A binder for this site on a bacterial type II toxin of the MqsR family had to cover a greasy stretch of helix while also satisfying the charged and polar groups around its rim. Burying nonpolar side chains is generally favorable, but burying a polar group without a partner is costly. Nothing was measured in a laboratory: the structures were computed, and each effect was judged by how a prediction model scored the interface.

The target sequence: MEKRKPHYGLDALKMLLLHESTRIVTRSGRLGAAMLGYFDDEAMVSRVIRLVPREFYKSMTTYGNSRIWQDVYRTKDGNVGIYVKLQKSLDGKGVIISFKPLDEEVV

The starting nanobody: QVKLEESGGGLVQAGGSLRLSCAASGSTSGIAAMGWFRQAPGKEREFVADIENEDGKKYYADSVKGRFTIYRDNYKNTVYLQMNSLKPEDTAVYYCNALMHGDLELYWGQGTQVTVSS

Structure prediction before any mutation:
Amino acid sequence: MEKRKPHYGLDALKMLLLHESTRIVTRSGRLGAAMLGYFDDEAMVSRVIRLVPREFYKSMTTYGNSRIWQDVYRTKDGNVGIYVKLQKSLDGKGVIISFKPLDEEVV
Amino acid sequence: QVKLEESGGGLVQAGGSLRLSCAASGSTSGIAAMGWFRQAPGKEREFVADIENEDGKKYYADSVKGRFTIYRDNYKNTVYLQMNSLKPEDTAVYYCNALMHGDLELYWGQGTQVTVSS
């Protein structure tokens, strides 16, 4: 399922991601970020902190669980597009699910 | 509910300094972190600095590192932002915030104006 409104407050996600005790970064997120030159969780978080509401693309659920929403942002680092997927965990932590290159074609 | 009261804003010359204060009252036992965001005219609100309540770990936006220092007074439930080497681009309304353990929501102060003249 998809929707065109954020499921989570962006500033709240940013604050959860700042603190190691309330942050989760997935292996998939780390692998994607490394392709972009982001080699640790703090570098990834530093970029996520600079997201703005107008960069929101969509919110979506997974195939396996329609009750868990994930917010997708599209942003840039210079000329390189970045796809960022964020959520809260069940215990309320901020989660970077994806952090990976966008294709060069315009969406 | 937690209530945040900001003070210390004002007009200052470029290169000058200001100290902002944010006092928390009410249900303060649930505060996980306190910090500052700012919003300049015509711009999106942006993160400035944050301090964790329990271990005092500090976080800064790249644009303020080396110039701004966040710290707290444990006895007063008060967080301070020392702003040195101020630039005209630091002109903004500065908002205190608190992240709460329970619901993991942000609570906001009313904002205080900082104006840096050239």
């Amino acid at each position: 399922m998809e929707k065109r409104k954020p499921h989570y407050g962006l500033d709240a996600l940013k604050m959860l991601l700042l603190h190691e005790s309330t942050r989760i970064v997935t292996r998939s997120g780390r692998l994607g970020a490394a392709m972009l030159g982001y080699f640790d969780d703090e570098a990834m978080v530093s970029r996520v902190i600079r997201l703005v509401p107008r960069e929101f693309y969509k919110s979506m659920t997974t195939y396996g669980n329609s009750r868990i929403w994930q917010d997708v942002y599209r942003t840039k680092d210079g000329n390189v597009g970045i796809y960022v997927k964020l959520q809260k965990s069940l215990d309320g932590k901020g989660v970077i699910i994806s952090f990976k290159p966008l294709d060069e074609e315009v969406v | 509910q937690v209530k945040l009261e900001e003070s210390g804003g004002g007009l200052v010359q470029a290169g000058g300094s200001l100290r902002l204060s944010c006092a928390a009252s009410g249900s303060t036992s649930g505060i996980a972190a306190m910090g500052w965001f700012r919003q300049a005219p015509g711009k999106e609100r942006e993160f400035v600095a944050d301090i964790e309540n329990e271990d005092g770990k500090k976080y800064y936006a790249d644009s303020v590192k080396g110039r701004f220092t966040i710290y707290r007074d444990n006895y007063k439930n008060t967080v301070y932002l020392q702003m040195n080497s101020l630039k005209p681009e630091d002109t903004a309304v500065y908002y205190c915030n608190a992240l709460m353990h329970g619901d993991l929501e942000l609570y906001w102060g009313q904002g205080t104006q900082v104006t840096v003249s050239s």

Residues are numbered sequentially along each chain, not by an antibody scheme. In the starting model, the nanobody's framework residues Phe37 and Phe47 lay against the target's helices, CDR2 met the target's Leu18 and His19, and CDR3 reached from the target's Asp11, Met15 and Leu16 across to Lys88. Every substitution below was made in the binder.

## Mutant 1: positions 50, 99 and 104

Asp50 to Gly, Leu99 to Trp and Leu104 to Phe were combined. Asp50 had hydrogen-bonded to target His19 and touched Met15 and Leu18, while the two leucines shared target Leu16. The mutant scored below the starting design. The model could not place it confidently, so its contacts were unknown, although two added rings may have crowded CDR3.

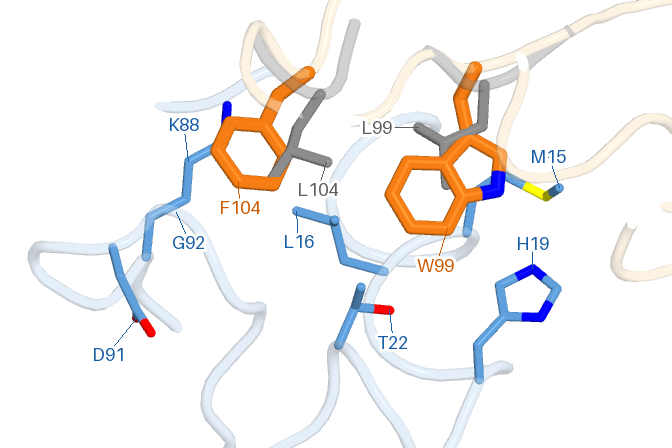
Leu104 to Phe and Leu99 to Trp, overlaid on the earlier pose near target Met15, Leu16 and Gly92, with old side chains gray, new ones orange and target residues blue. These views use one predicted model apiece and draw its polar contacts as dashes; the discussion ignores those that don't recur across predictions.

## Mutant 2: positions 52, 99 and 106

Glu52 to Arg reversed the charge of a hydrogen-bond partner of target His19. Leu99 to Ile and Leu106 to Met altered two residues resting on target Met15, with Leu106 also covering Asp11 and Ala12. The combination was predicted to be harmful and gave no reliable pose. Either the reversed charge or the reshaped nonpolar side chains could have been responsible.

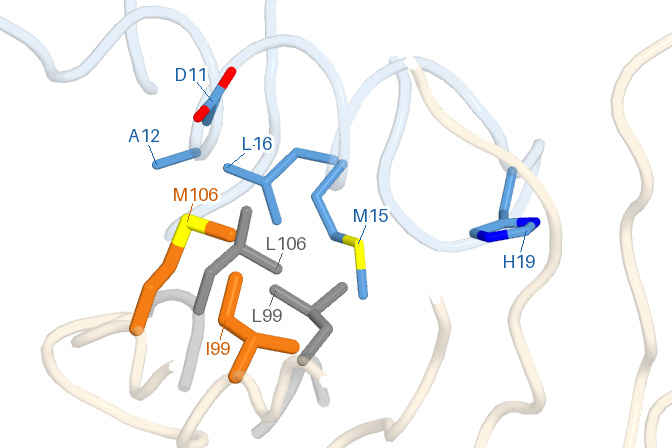
Leu106 to Met and Leu99 to Ile beside target Asp11, Ala12, Met15 and Leu16.

## Mutant 3: positions 57, 59 and 106

This mutant carried Lys57 to Asn, Tyr59 to Ser and Leu106 to Phe. Lys57 had only grazed target Glu42, but Tyr59 had lain against target Leu18 and His19 and hydrogen-bonded to the Leu18 backbone. It was inferior by the score, and its placement was uncertain. Serine may have been too short to reach that backbone, or phenylalanine too bulky for Leu106's place on the helix.

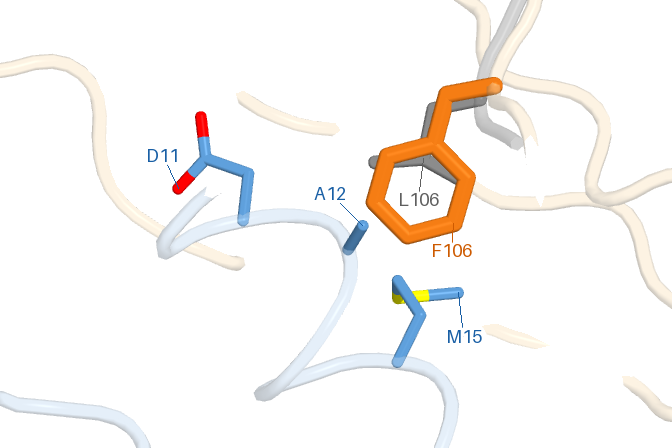
Leu106 to Phe, overlaid on the earlier pose beside target Asp11, Ala12 and Met15.

## Mutant 4: positions 33 and 104

Ala33 to Pro changed a CDR1 contact with target His19, and Leu104 to Ile changed a contact with target Leu16 and Gly92. The pair scored below the starting design, without a trustworthy pose. Proline and β-branched isoleucine both restrict the backbone, which may have disturbed the loops.

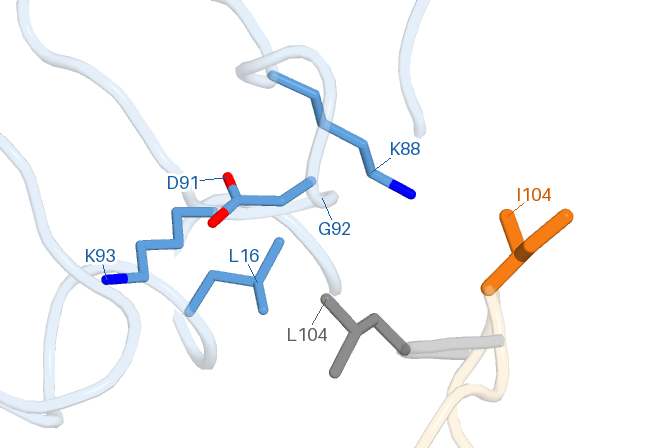
Leu104 to Ile, overlaid on the earlier pose near target Leu16, Lys88 and Gly92.

## Mutant 5: position 50

Asp50 to Phe alone put an aromatic ring where a carboxylate had met target Met15, Leu18 and His19. The substitution was predicted to be harmful, and no binding mode emerged clearly. Despite its greasy neighbors, this position probably lacked room for a ring, needed a polar group, or both.

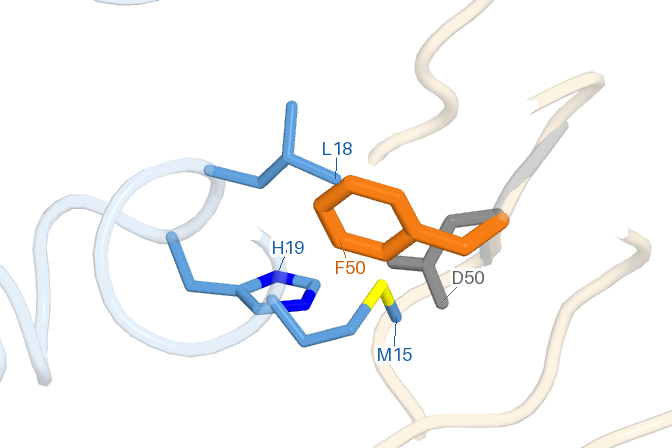
Asp50 to Phe, overlaid on the earlier pose beside target Met15, Leu18 and His19.

## Mutant 6: positions 59, 99 and 106

Tyr59 to Trp enlarged the residue on target Leu18, while Leu99 to Val and Leu106 to Gln changed two contacts with target Met15. The score fell below the starting design's, and the pose was unresolved. A shorter side chain and a polar one may have covered the methionine poorly, though tryptophan could equally have been at fault.

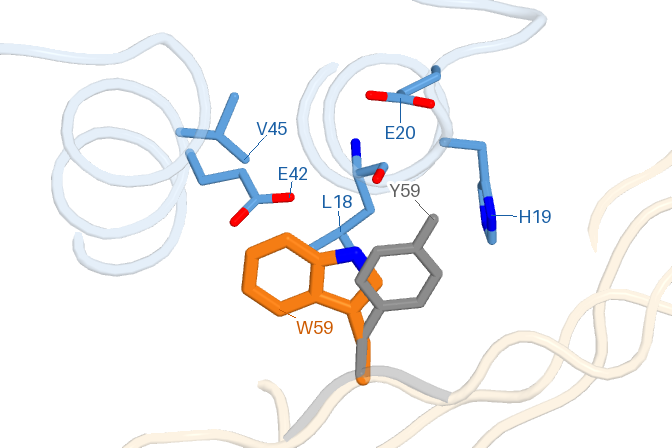
Tyr59 to Trp, overlaid on the earlier pose near target Leu18, His19 and Glu20.

## Mutant 7: positions 50, 59 and 99

Asp50 to Glu and Tyr59 to Lys altered two residues touching target Leu18 and His19, and Leu99 to Pro altered one touching target Met15 and Leu16. This mutant was inferior by the score and could not be positioned reliably. Two long charged side chains beside a leucine, or a proline within CDR3, were plausible liabilities.

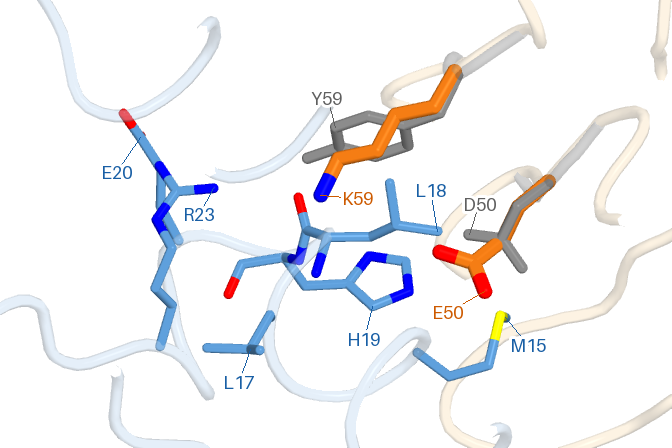
Tyr59 to Lys and Asp50 to Glu, overlaid on the earlier pose near target Met15, Leu18 and His19.

## Mutant 8: positions 50 and 52

Asp50 to Gln and Glu52 to Gln replaced two carboxylates, both hydrogen-bonded to target His19, with amides. The mutant scored far above the starting design and became the best design so far.

Neither glutamine kept the bond to His19, although Gln52 still touched it. Gln50 instead hydrogen-bonded to the backbone of target Met15 while packing against Met15 and Leu18, and the binder's Leu104 gained a backbone hydrogen bond to target Lys88. An amide can donate to a backbone carbonyl, which a carboxylate cannot, and it costs less to bury. That probably helped, but the two substitutions' shares could not be separated.

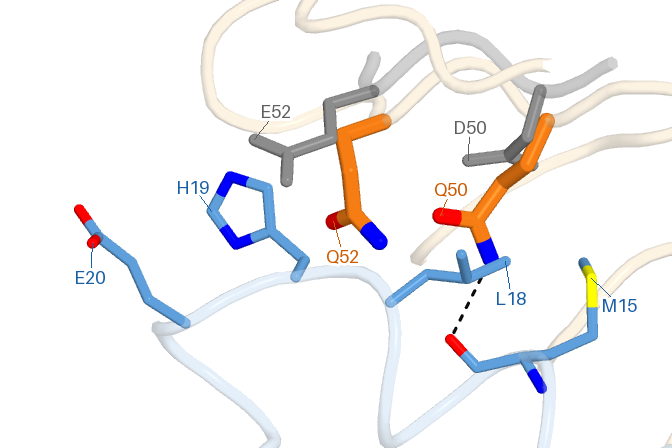
Asp50 to Gln and Glu52 to Gln beside target Met15, Leu18, His19 and Glu20.

## Mutant 9: positions 59 and 106

With both glutamines retained, Tyr59 to Pro and Leu106 to Arg replaced contacts with target Leu18 and His19 and with target Asp11, Ala12 and Met15, respectively. The predicted harm was large, and no dependable pose remained. Arginine might have paired with Asp11, but it also brought charge to a largely nonpolar patch, and proline may have distorted CDR2.

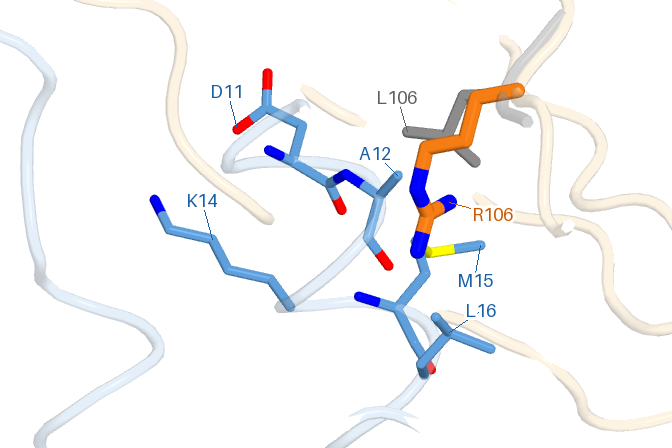
Leu106 to Arg, overlaid on the earlier pose near target Asp11, Ala12 and Met15.

## Mutant 10: positions 50 and 106

Gln50 to Trp replaced the amide bonded to the target's Met15 backbone, and Leu106 to Ile moved a branch point beside the same methionine. The result was far inferior by the score, with an uncertain pose. It agreed with the earlier suggestion that position 50 disfavored rings, though isoleucine may have contributed.

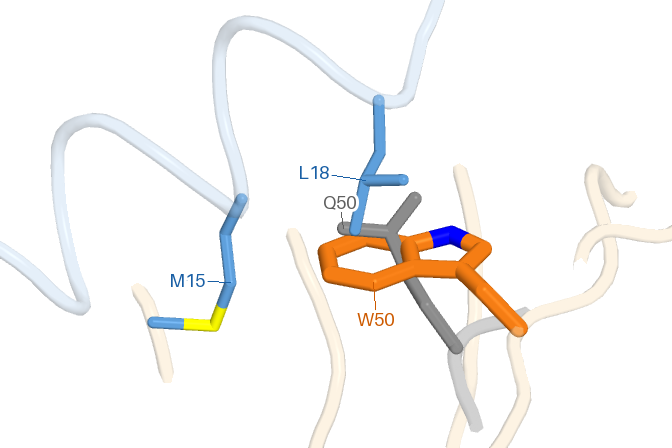
Gln50 to Trp beside target Met15 and Leu18.

## Mutant 11: positions 33, 52 and 104

Ala33 to Leu, Gln52 to Gly and Leu104 to Gln came together. Ala33 now only brushed target Met15, Gln52 rested on target His19, and Leu104 lay against target Leu16 and Gly92. The set was predicted to be helpful and was carried forward.

Leu33 packed against target Met15 and His19, while Gly52 nearly lost contact. Gln104 kept the leucine's packing and hydrogen-bonded to target Lys88 and the Gly92 backbone. The binder's Asn97 also reached target Met15. Leucine may have taken over from Gln52 in covering the histidine, and glutamine seemed suited to a half-polar rim, but no substitution was tested alone.

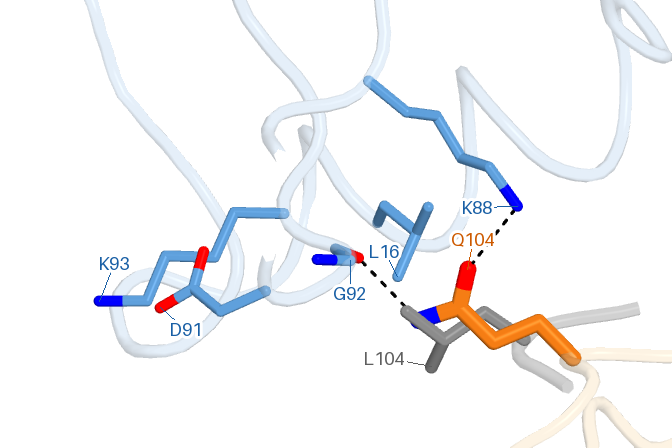
Leu104 to Gln near target Leu16, Lys88, Asp91 and Gly92.

## Mutant 12: positions 55, 59 and 106

Asp55 to Glu lengthened a side chain hydrogen-bonded to target His19. Tyr59 to Phe removed the hydroxyl from a residue now bonded to the target's Glu20 backbone, and Leu106 to Asn made a contact with target Met15 polar. The mutant scored far below the best design so far and had no credible pose. Each change could have removed a useful interaction.

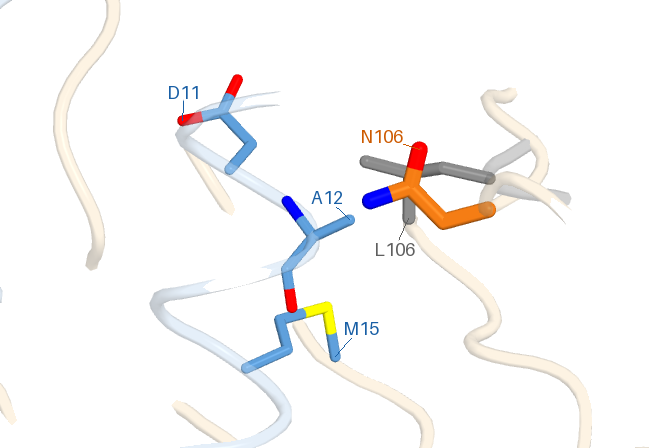
Leu106 to Asn beside target Asp11, Ala12 and Met15.

## Mutant 13: positions 35, 57 and 106

Gly35 to Lys and Lys57 to Tyr changed residues in marginal contact with target Met15 and Glu20, respectively, while Leu106 to Ala trimmed a side chain on the target helix. The model predicted severe harm and did not settle on a pose. Lysine may not have fitted in the space of a glycine, and alanine probably left Met15 less covered.

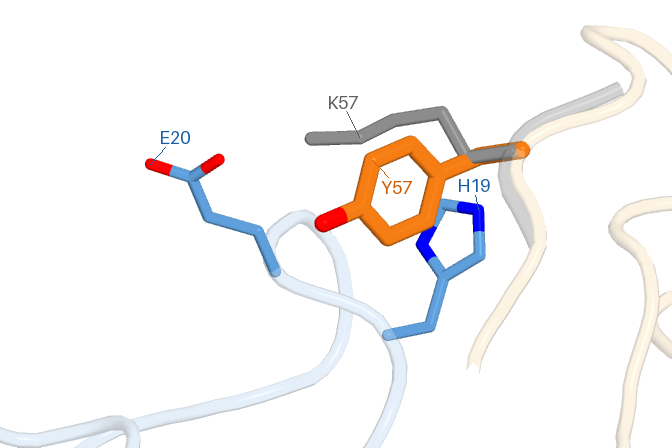
Lys57 to Tyr, overlaid on the earlier pose beside target His19 and Glu20.

## Mutant 14: position 53

Asn53 to Ser changed a CDR2 residue with no consistent target contact. It was superior by the score and joined the best design so far. Serine made no steady contact either, so the interface did not explain the gain; an effect on loop shape was one possibility.

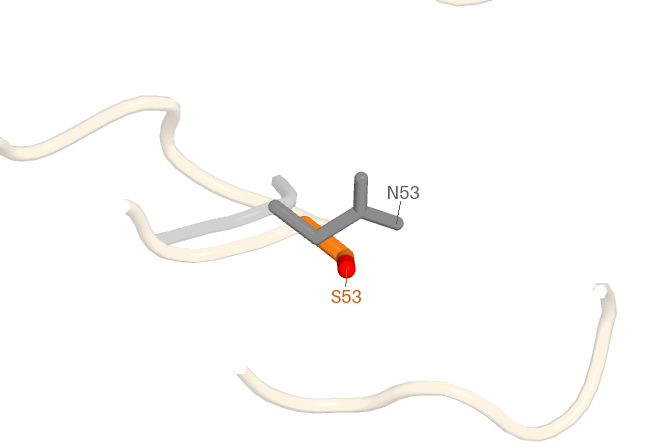
Asn53 to Ser, with no target residue close enough to be drawn.

## Mutant 15: positions 30 and 102

Gly30 to Asp in CDR1 and Gly102 to Ser in CDR3 added side chains where neither glycine had steadily touched the target. The pair was predicted to be harmless but no real improvement, and was not kept. Both residues stayed clear of the target. Elsewhere the binder's Gln104 gained a backbone bond to target Lys88, while contacts with target Met15, Leu16 and Glu20 were lost, with little net effect.

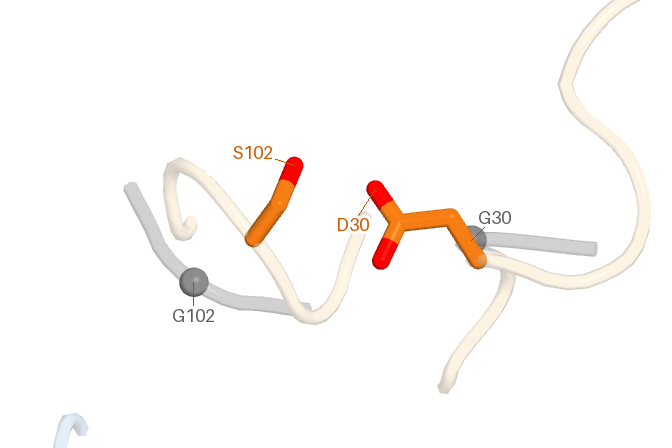
Gly30 to Asp and Gly102 to Ser, with no target residue near enough to appear.

## Mutant 16: positions 33, 55 and 59

Leu33 to Phe, Asp55 to Glu and Tyr59 to Thr changed three residues around target His19. Leu33 had also touched target Met15, and Tyr59 had touched Leu18 and bonded to the Glu20 backbone. The mutant was far inferior by the score.

Glu55 kept the hydrogen bond to target His19, but Phe33 exchanged Met15 for Thr22, and Thr59 retained only its packing on Leu18. The binder's Lys57 lost a salt bridge to target Glu20, and its Phe47 left target Ile49. New contacts, including CDR3 backbone bonds to target Gly9 and Lys88, suggested that the binder had shifted into a less favorable fit.

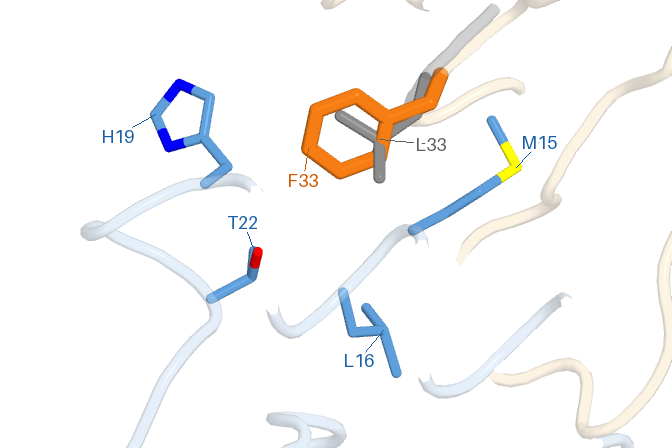
Leu33 to Phe near target Met15, Leu16, His19 and Thr22.

## Mutant 17: positions 32, 59 and 102

Ala32 to Leu and Gly102 to Ser, at positions without steady target contacts, accompanied Tyr59 to Asn, which replaced the ring on target Leu18 and His19. The mutant scored above the best design so far and was adopted.

Asn59 packed on target Leu18 and hydrogen-bonded to its backbone, Leu32 grazed target Leu16 and Thr22, and Ser102 made no steady contact. The binder's Gln50 gained a bond to the target's His19 backbone, and Phe47 reached target Met15 as Asn97 and Leu99 left it. Gln104 now bonded to target Lys88 through its backbone instead of its side chain. A compact amide may have let CDR2 settle against the target backbone, although Leu32 or Ser102 could also have contributed.

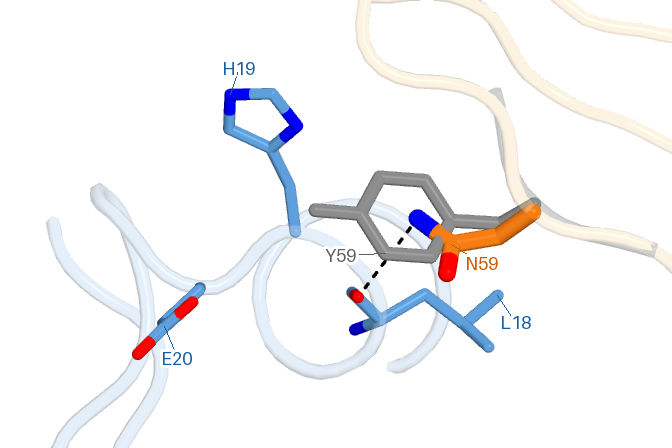
Tyr59 to Asn beside target Leu18, His19 and Glu20.

## The resulting design

Mutant 17 was the best overall, scoring far above the start with a confidently predicted interface. It carried Ala32 to Leu, Ala33 to Leu, Asp50 to Gln, Glu52 to Gly, Asn53 to Ser, Tyr59 to Asn, Gly102 to Ser and Leu104 to Gln.

Its sequence: QVKLEESGGGLVQAGGSLRLSCAASGSTSGILLMGWFRQAPGKEREFVAQIGSEDGKKNYADSVKGRFTIYRDNYKNTVYLQMNSLKPEDTAVYYCNALMHSDQELYWGQGTQVTVSS

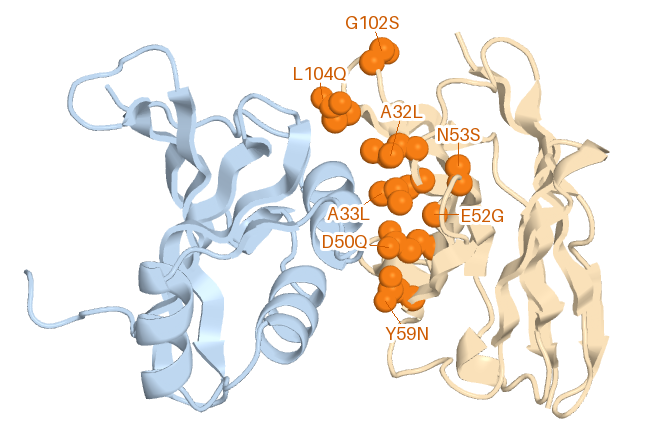
The final complex, with the target pale blue, the binder pale orange and side chains that differ from the start as orange spheres.

## What the predictions favored

The predictions favored nonpolar cover for the target's Ala12, Met15, Leu16 and Leu18, supplied by the binder's Leu33, Phe37, Phe47, Leu99 and Leu106. Every mutant that replaced Leu99 or Leu106 scored lower, though always with other substitutions present, so keeping both leucines was the cautious choice.

Around that patch, the favored designs used neutral amides: Gln50 and Asn59 against the target backbone at Met15, Leu18 and His19, and Gln104 beside Lys88. They also retained the binder's Asp55 bonded to target His19, and salt bridges from its Arg45 to target Asp11 and from its Glu105 to target Lys88, although those bridges were never varied. Serine scored above asparagine at binder position 53 for reasons the contacts left open.

The clearest thing to avoid was an aromatic ring at binder position 50. Prolines, and new aromatic residues at positions 33, 99, 104 and 106, appeared only in lower-scoring combinations and were best treated as risks.